Side-chain swaps in a nanobody against an actinomycete cupin

Target, a cupin from Actinomycetes: MPIHSKSFEEPDERRSPEKTTVDVVKLPGASVARITFQPGWRWSECIRPVVGGESCQVRHVGTLISGEMEVVHDDGAKAHVTRGIAYVIEPGHDAWVVGDEPVVGLEFESQAAETYAKG

Starting nanobody, numbered sequentially along the chain: QVQLQESGGGLVQAGGSLKLSCTASGLTSDIYRMGWFRQIARKKREFVASIYLDDGKINYLDSVKGRFIISRDDAKNTLYLQMNSLKPEDTAVYYCAAASRSGFLGRFLFFDYWGQGTQVTVSS

Modelled complex:
């Protein structure tokens, strides 16, 4: 069957740290996550207690579909991310939700045949 | 498949010490981080300590810094937690955990593999 789909309302995996929901759907050769942060969310307050470290060491590649976030890197670089913005956030950062609207974002992982062939 | 088994728990007086061990089997090259979590009765599991397998970077829960020491022996595929100056609030089930760089949950630093846990009880 060449077309596969699954709703984020029936995720294969879910994690809910403080003020956070990560819903993962798994598809053939790919995974997609919907990430929801509630107002008042901050990585150093909500996530650090369950992953450790002084700052987030995850490289994020994604996009926001609603809400606004501020991101600050360990070296002082700052960015404001809003709806429709695609981003790459390098390891070594903190981040927080701005305003009263929840942040919803999407992140993707895929194993394309071209990736396998090129290494 | 990755399998983790904890040992070394027990009953100890406040101020005492215990050393926990976690024997790992089936570790793959995409396992990049191992650590210890604990679950105090009726509370969510909480992070205690971790070590990155590539550069050896170590992180601790603030309340255990200076008292707990994480280490590992690569030849034995064993992770340790030396727990010193134990307090009654350290009473918990302690879990060994491992994180894979592959798979979606590894991108968020969540741990994918868990042991069955070992009870540590600190009496006053």
């Amino acid at each position: 069957m060449p077309i596969h789909s699954k709703s984020f309302e029936e995720p294969d995996e879910r994690r809910s740290p403080e003020k956070t929901t990560v819903d993962v759907v798994k598809l053939p050769g790919a995974s997609v996550a919907r990430i929801t942060f509630q107002p008042g969310w901050r990585w150093s307050e909500c996530i650090r207690p369950v992953v450790g470290g002084e700052s987030c060491q995850v490289r994020h590649v994604g996009t926001l579909i609603s809400g606004e976030m501020e991101v600050v890197h360990d070296d002082g670089a700052k960015a404001h991310v809003t709806r429709g913005i695609a981003y790459v956030i390098e390891p070594g950062h903190d981040a927080w939700v701005v305003g009263d609207e929840p942040v919803v974002g999407l992140e993707f992982e895929s194993q394309a045949a071209e990736t396998y062939a090129k290494g | 498949q990755v399998q983790l088994q904890e040992s070394g728990g027990g009953l100890v007086q406040a101020g005492g010490s215990l050393k926990l061990s976690c024997t790992a089997s089936g570790l793959t090259s995409d396992i990049y981080r191992m650590g210890w979590f604990r679950q105090i009765a009726r509370k969510k599991r909480e992070f205690v300590a971790s070590i990155y397998l590539d550069d050896g970077k170590i992180n601790y829960l603030d309340s255990v810094k200076g008292r707990f020491i994480i280490s590992r022996d690569d030849a034995k595929n064993t992770l340790y937690l030396q727990m010193n100056s134990l307090k009654p609030e350290d009473t918990a089930v302690y879990y060994c955990a491992a994180a894979s760089r592959s798979g979606f949950l590894g991108r968020f630093l969540f741990f994918d593999y868990w042991g069955q846990g070992t009870q540590v009880t600190v009496s006053s």

All structures and effects on binding described here were computed rather than measured.

(1) The first variant combined F110L and F111L in CDR3. The starting design, the first incumbent, had no reliable pose, so neither phenylalanine had assignable contacts. The result was a predicted loss. The variant also lacked a dependable pose, leaving the effect of the smaller, nonaromatic side chains unexplained.

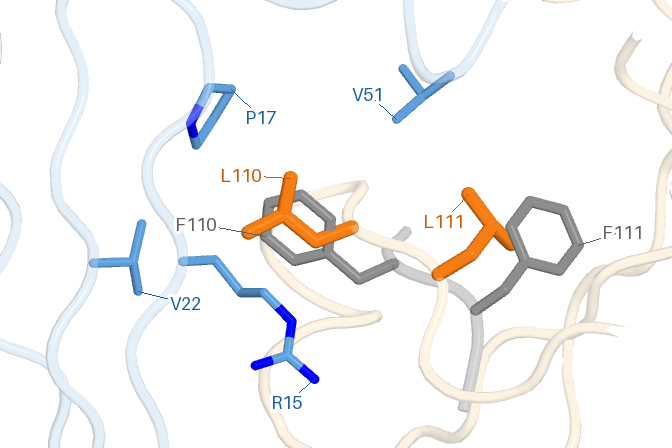
F110L and F111L near target R15, P17, V22 and V51, with old side chains gray, new ones orange and target residues blue. Throughout, dashed lines are the polar contacts of just the one model drawn; a bond that most other predictions lack is treated as absent in the text.

(2) R33L replaced a CDR1 arginine, whose partners were likewise unknown, with a shorter, uncharged residue. The swap was expected to reduce affinity. The binding mode remained uncertain, and the starting design stayed the incumbent.

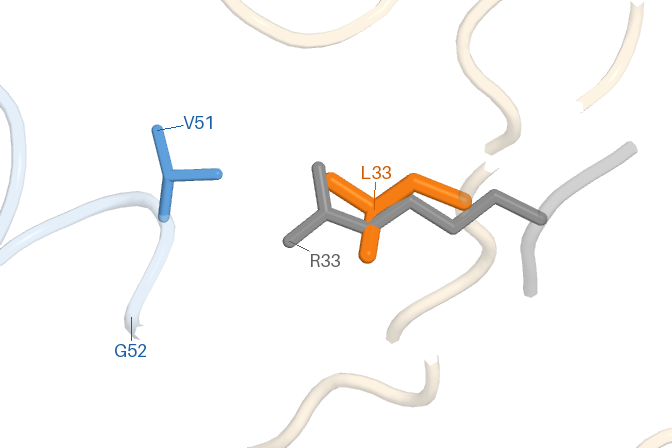
R33L with target V51 and G52.

(3) S102K, R107L and L109G changed three CDR3 residues that had no established contacts. Together they gave a predicted gain and formed the new incumbent. A credible pose emerged, in which binder L107 grazed target V58, G109 lay lightly against target V51 and V58, and K102 had no consistent partner. Removing charge and bulk near these valines may have helped the loop settle, although no single swap could be credited.

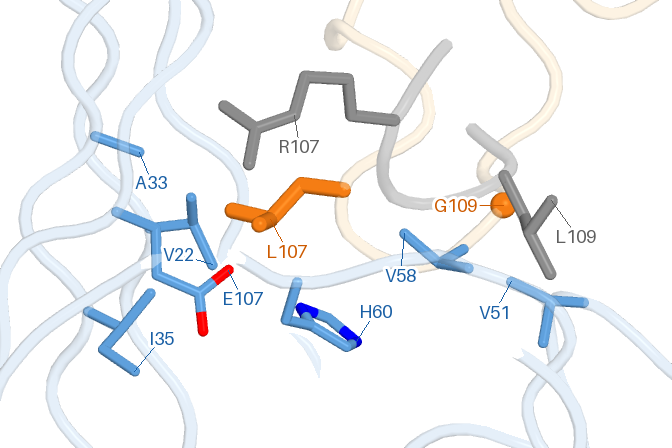
R107L and L109G among target V22, A33, I35, V51, V58, H60 and E107.

(4) L105P and F108R were introduced together in CDR3. Binder L105 had rested on target V24, and binder F108 on target V22, I35 and H60. The pair was expected to enhance affinity and was carried forward. The pose shifted, with P105 packing against target E109 and R108 forming a salt bridge to the same glutamate. Binder L107 gained contact with target R15, and binder D112 no longer lay near the like-charged target E13. Better charge matching and a stiffer loop were plausible contributors, but the swaps were not separated.

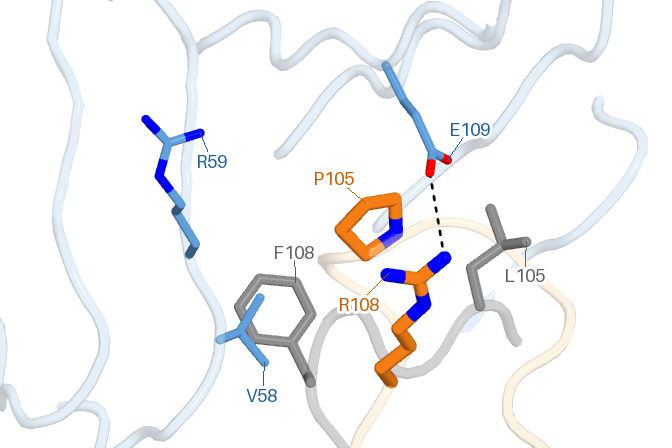
F108R and L105P with target V58, R59 and E109, the old binder superimposed on the new pose.

(5) R33S shortened the CDR1 arginine, which in the incumbent donated a hydrogen bond to the backbone of target V51. A predicted loss followed, and the swap was discarded. The variant could not be placed reliably. Serine was probably too short to reach that backbone, while the leucine tried earlier had no side-chain donor at all.

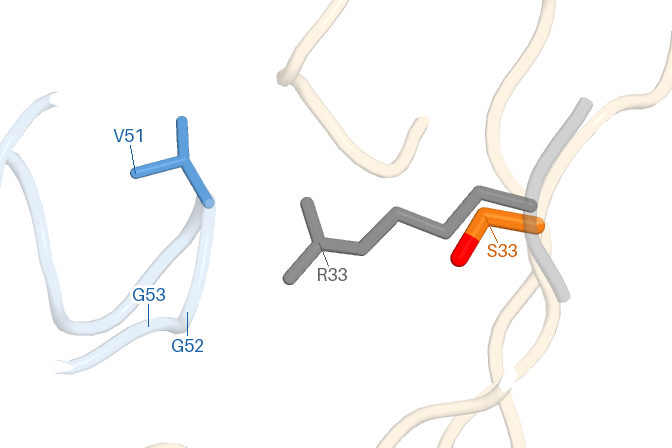
R33S with target V51, G52 and G53.

(6) F110E replaced a CDR3 ring that lay against target R15, P17, I47, V50 and V51. This was expected to reduce affinity greatly, and the incumbent stood. No dependable pose remained. Although R15 offered a positive charge, the patch was mostly nonpolar, and burying a carboxylate there in place of a broad hydrophobic surface was probably costly.

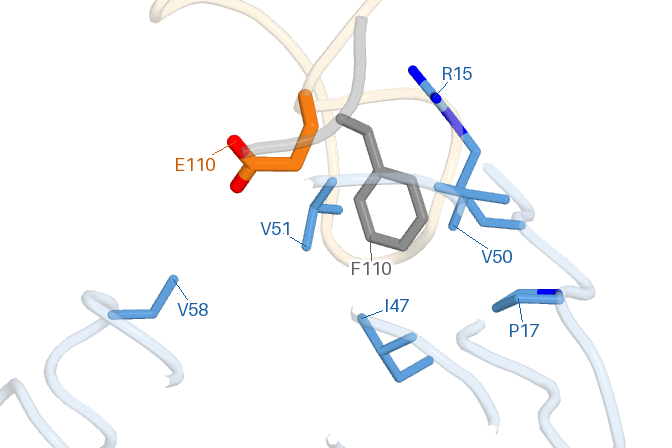
F110E with target R15, P17, I47, V50, V51 and V58, the variant superimposed on the earlier pose.

(7) R33V was paired with F104W. Binder R33 supplied the hydrogen bond to target V51, while F104 in CDR3 packed against target V24, S31, V32, A33, E107, F108 and E109. The pair produced a large predicted loss and was dropped. The pose became uncertain. Valine could not supply the hydrogen bond, and tryptophan may have crowded its site, but their shares of the effect were unknown.

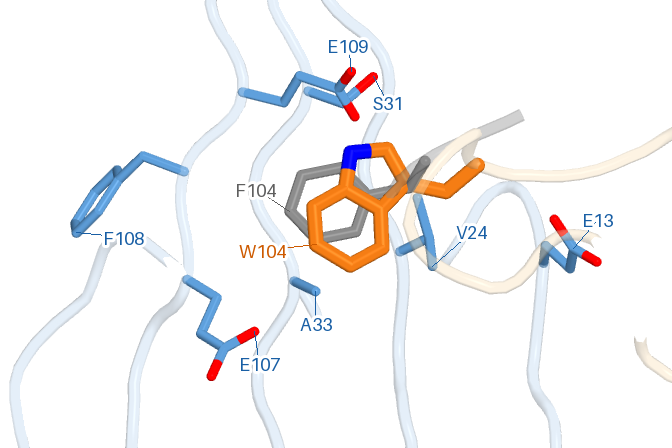
F104W with target E13, V24, S31, A33, E107, F108 and E109.

(8) N59S in CDR2 accompanied L107V in CDR3. Binder N59 had touched target G53, and L107 had covered target E13, R15, V22 and V24. The variant was expected to reduce affinity, so neither swap was kept. S59 still met G53, whereas V107 retained three partners and lost V24. The shorter valine may have filled its site less well, though an effect of N59S could not be excluded.

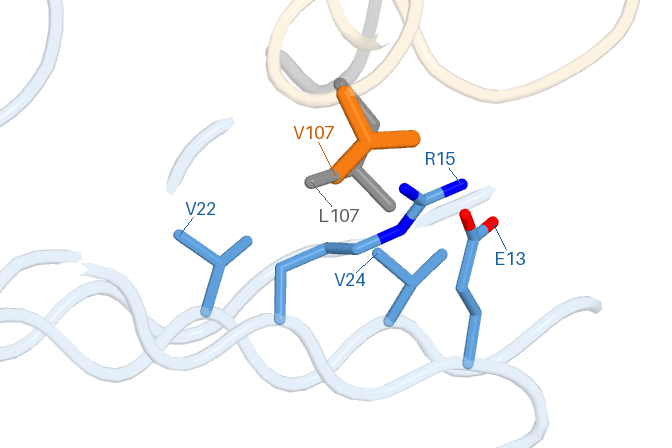
L107V with target E13, R15, V22 and V24.

(9) P105Y put an aromatic residue in place of the CDR3 proline that rested on target E109. The predicted loss was large, and proline was retained. The model no longer settled on a pose. Tyrosine added bulk and released proline's restraint on the backbone, either of which could have disturbed the loop.

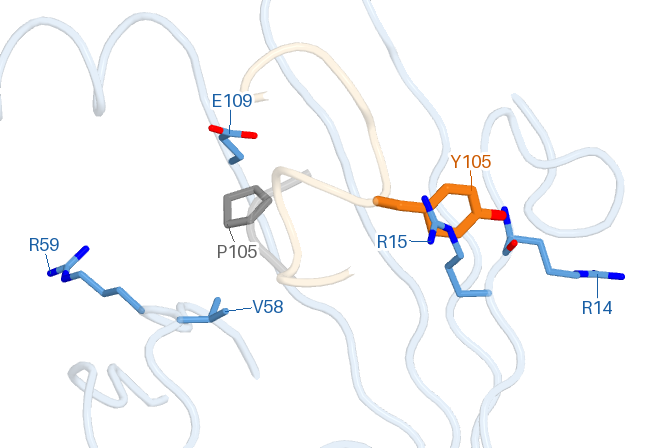
P105Y with target R14, R15, V58, R59 and E109, the variant superimposed on the earlier pose.

(10) F111D altered a CDR3 phenylalanine that only brushed target R15, V50 and V51. The swap was expected to reduce affinity sharply and was rejected. It left no reliable pose, an effect that such light contacts did not readily explain. The ring may have supported the loop's own fold, and aspartate would also have been a poor neighbor for two valines.

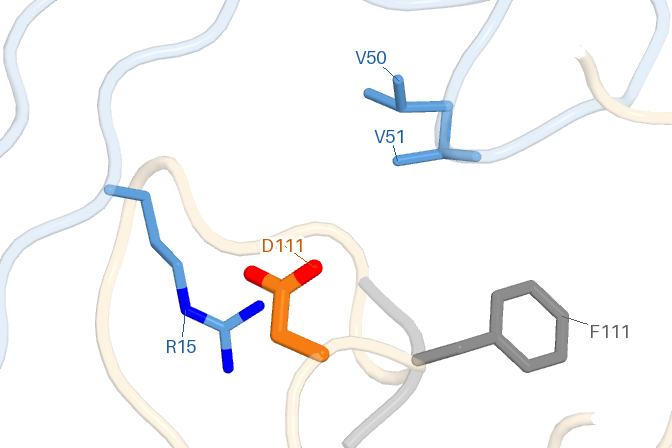
F111D with target R15, V50 and V51, the variant superimposed on the earlier pose.

(11) P105I exchanged the proline against target E109 for a branched aliphatic residue. The outcome was a predicted loss, leaving the incumbent unchanged. I105 reached target S31, E107, F108 and E109, but neighboring binder F104 lost target S31, A33 and E107 while gaining E13. Isoleucine apparently competed for the phenylalanine's space. Together with P105Y, this suggested that a compact, rigid residue suited the position better than a larger one.

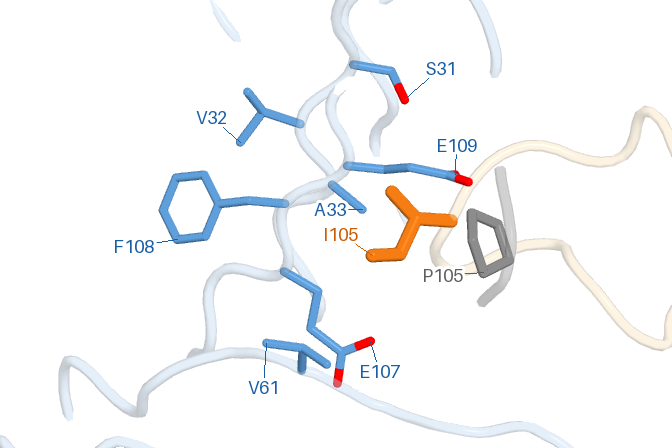
P105I with target S31, V32, A33, V61, E107, F108 and E109.

(12) R33Y and F104N changed both the arginine bonded to target V51 and the ring lying across target V24, S31 to A33 and E107 to E109. A large predicted loss resulted, and both original residues stayed. No trustworthy pose was obtained. Tyrosine probably could not reproduce arginine's bonding geometry, and small, polar asparagine would have covered less of the target's strands. As in variant 7, the effect at position 104 was not isolated.

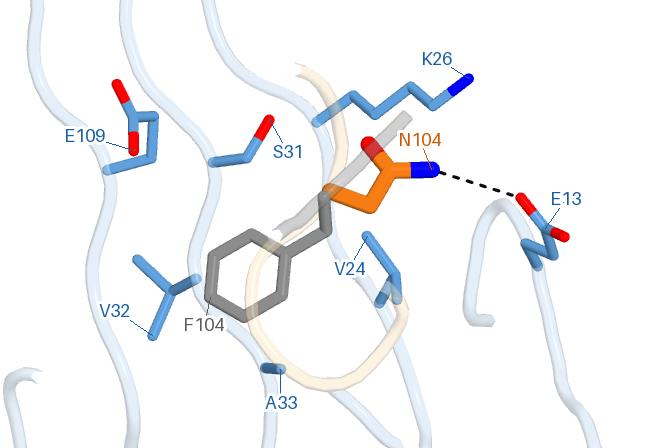
F104N with target E13, V24, K26, S31, V32, A33 and E109.

(13) L107R restored the starting residue at a CDR3 position where leucine packed on target E13, R15, V22 and V24. The reversal was expected to reduce affinity substantially and was not adopted. The pose was again unresolved. Arginine would have brought positive charge beside R15 and onto two valines, a likely mismatch. This supported a role for R107L in variant 3, although the surrounding loop had since changed.

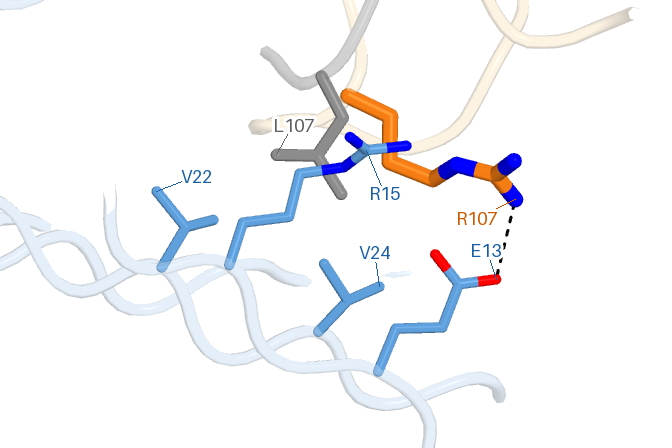
L107R with target E13, R15, V22 and V24.

(14) G103H added a side chain to a CDR3 glycine that made only glancing contact with target E13 and E109. It yielded a predicted gain and became the incumbent. H103 packed against E13 and hydrogen-bonded to it, and the backbone of binder F104 gained a hydrogen bond to the same residue. Histidine appeared to turn a loose approach into a specific polar attachment.

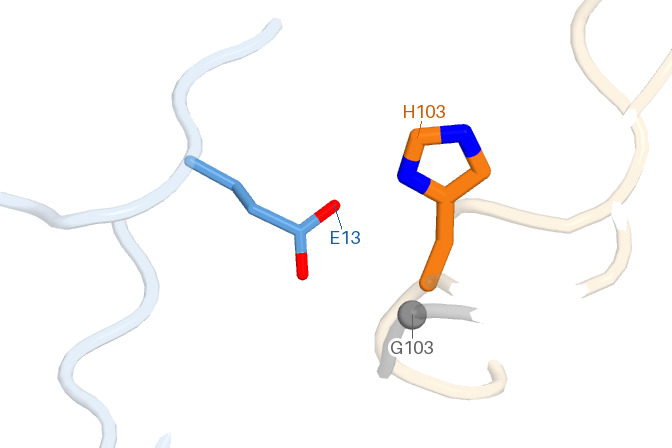
G103H with target E13.

(15) S100D introduced a negative charge at a CDR3 position with no persistent target contact. The swap was expected to reduce affinity and was set aside. D100 also had no regular partner, and the only change was added packing of binder L107 on target V24. The contacts therefore did not account for the result.

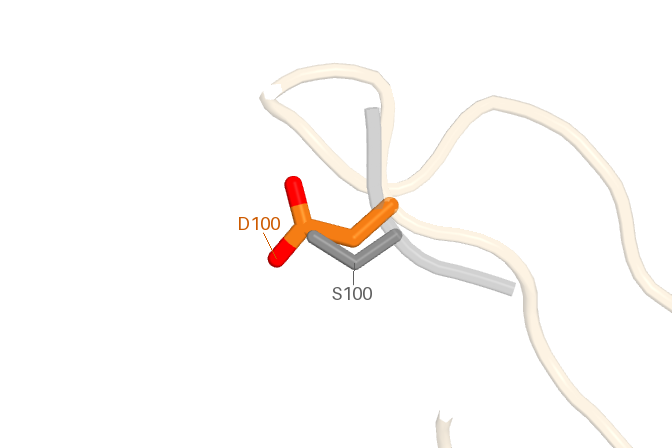
S100D, with no target residue close enough to be drawn.

(16) F111I placed a branched hydrophobic residue where the CDR3 ring skimmed target R15, V50 and V51. This brought a large predicted loss, and phenylalanine was kept. The binder could not be positioned with confidence. Since both isoleucine and aspartate fared poorly, the ring's size or flat shape probably mattered beyond hydrophobicity alone.

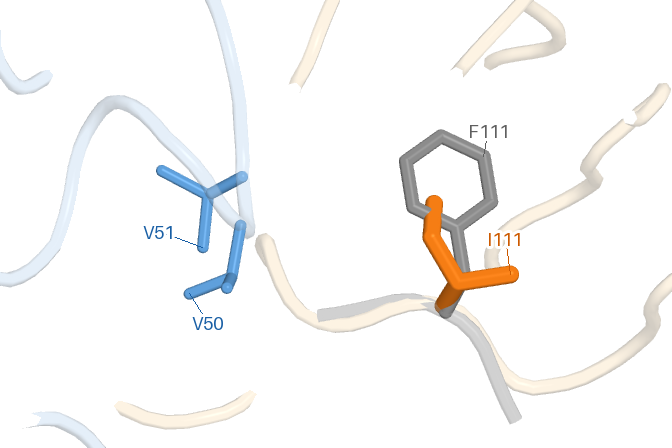
F111I with target V50 and V51.

(17) A99P replaced an alanine near the start of CDR3 that had no stable contact with the target. The swap was expected to enhance affinity and was adopted. P99 had no steady partner either, but binder F111 now packed on target V51, while framework F47 lost its contact with that valine. Binder D62 also ceased to lie near the like-charged target E54. Proline probably acted indirectly, by shaping the base of the loop.

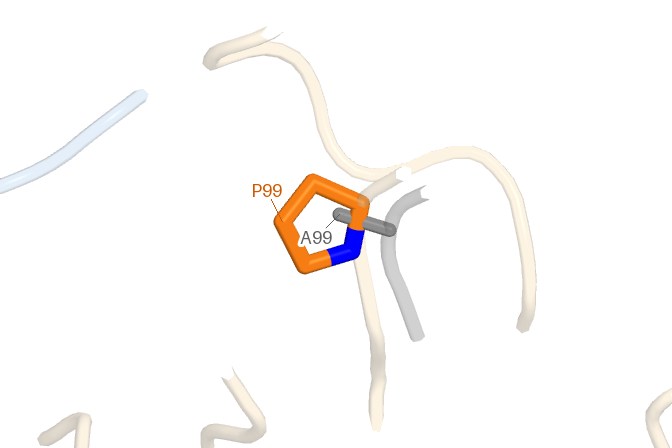
A99P, with no target residue near enough to be shown.

Variant 17 was the best design overall. It carried A99P, S102K, G103H, L105P, R107L, F108R and L109G, all in CDR3, and showed a large predicted gain over the start, with a confidently modelled interface.

Final sequence: QVQLQESGGGLVQAGGSLKLSCTASGLTSDIYRMGWFRQIARKKREFVASIYLDDGKINYLDSVKGRFIISRDDAKNTLYLQMNSLKPEDTAVYYCAAPSRKHFPGLRGFFDYWGQGTQVTVSS

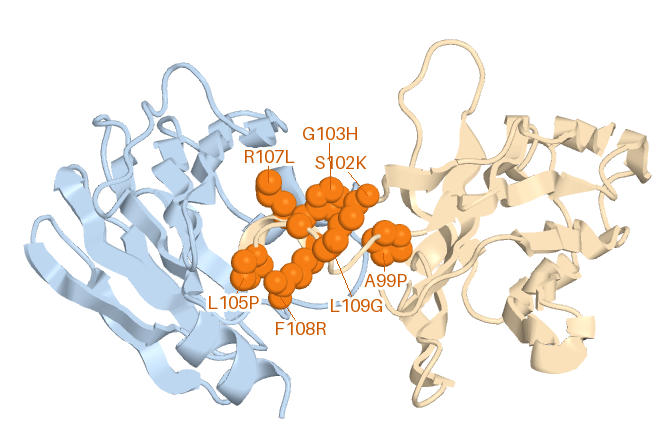
The final complex, with the target pale blue, the binder pale orange and side chains that differ from the start as orange spheres.

The predictions favored a binder that covered two target surfaces with hydrophobic side chains. On the strands, binder F104 spanned target V24, S31, A33 and E107 to E109, and an uncharged leucine at 107 lay on target E13, R15 and V22. On the second surface, binder F110 covered target R15, P17, I47, V50 and V51, with aromatic F111 also against V51. Outside CDR3, binder F37 packed on target V50, N59 on G53, and F47 on G52, with a backbone hydrogen bond to P49.

The favored polar contacts paired binder H103 with target E13, R108 with target E109 and D112 with target R15, while the long side chain of R33 reached the backbone of target V51. Proline was preferred at binder positions 99 and 105, probably for loop shape. The predictions argued against replacing R33, placing charge at 107, 110 or 111, removing the ring at 111, enlarging residue 105 or putting aspartate at 100. Phenylalanine remained the choice at 104, although its alternatives were tested only alongside swaps of R33.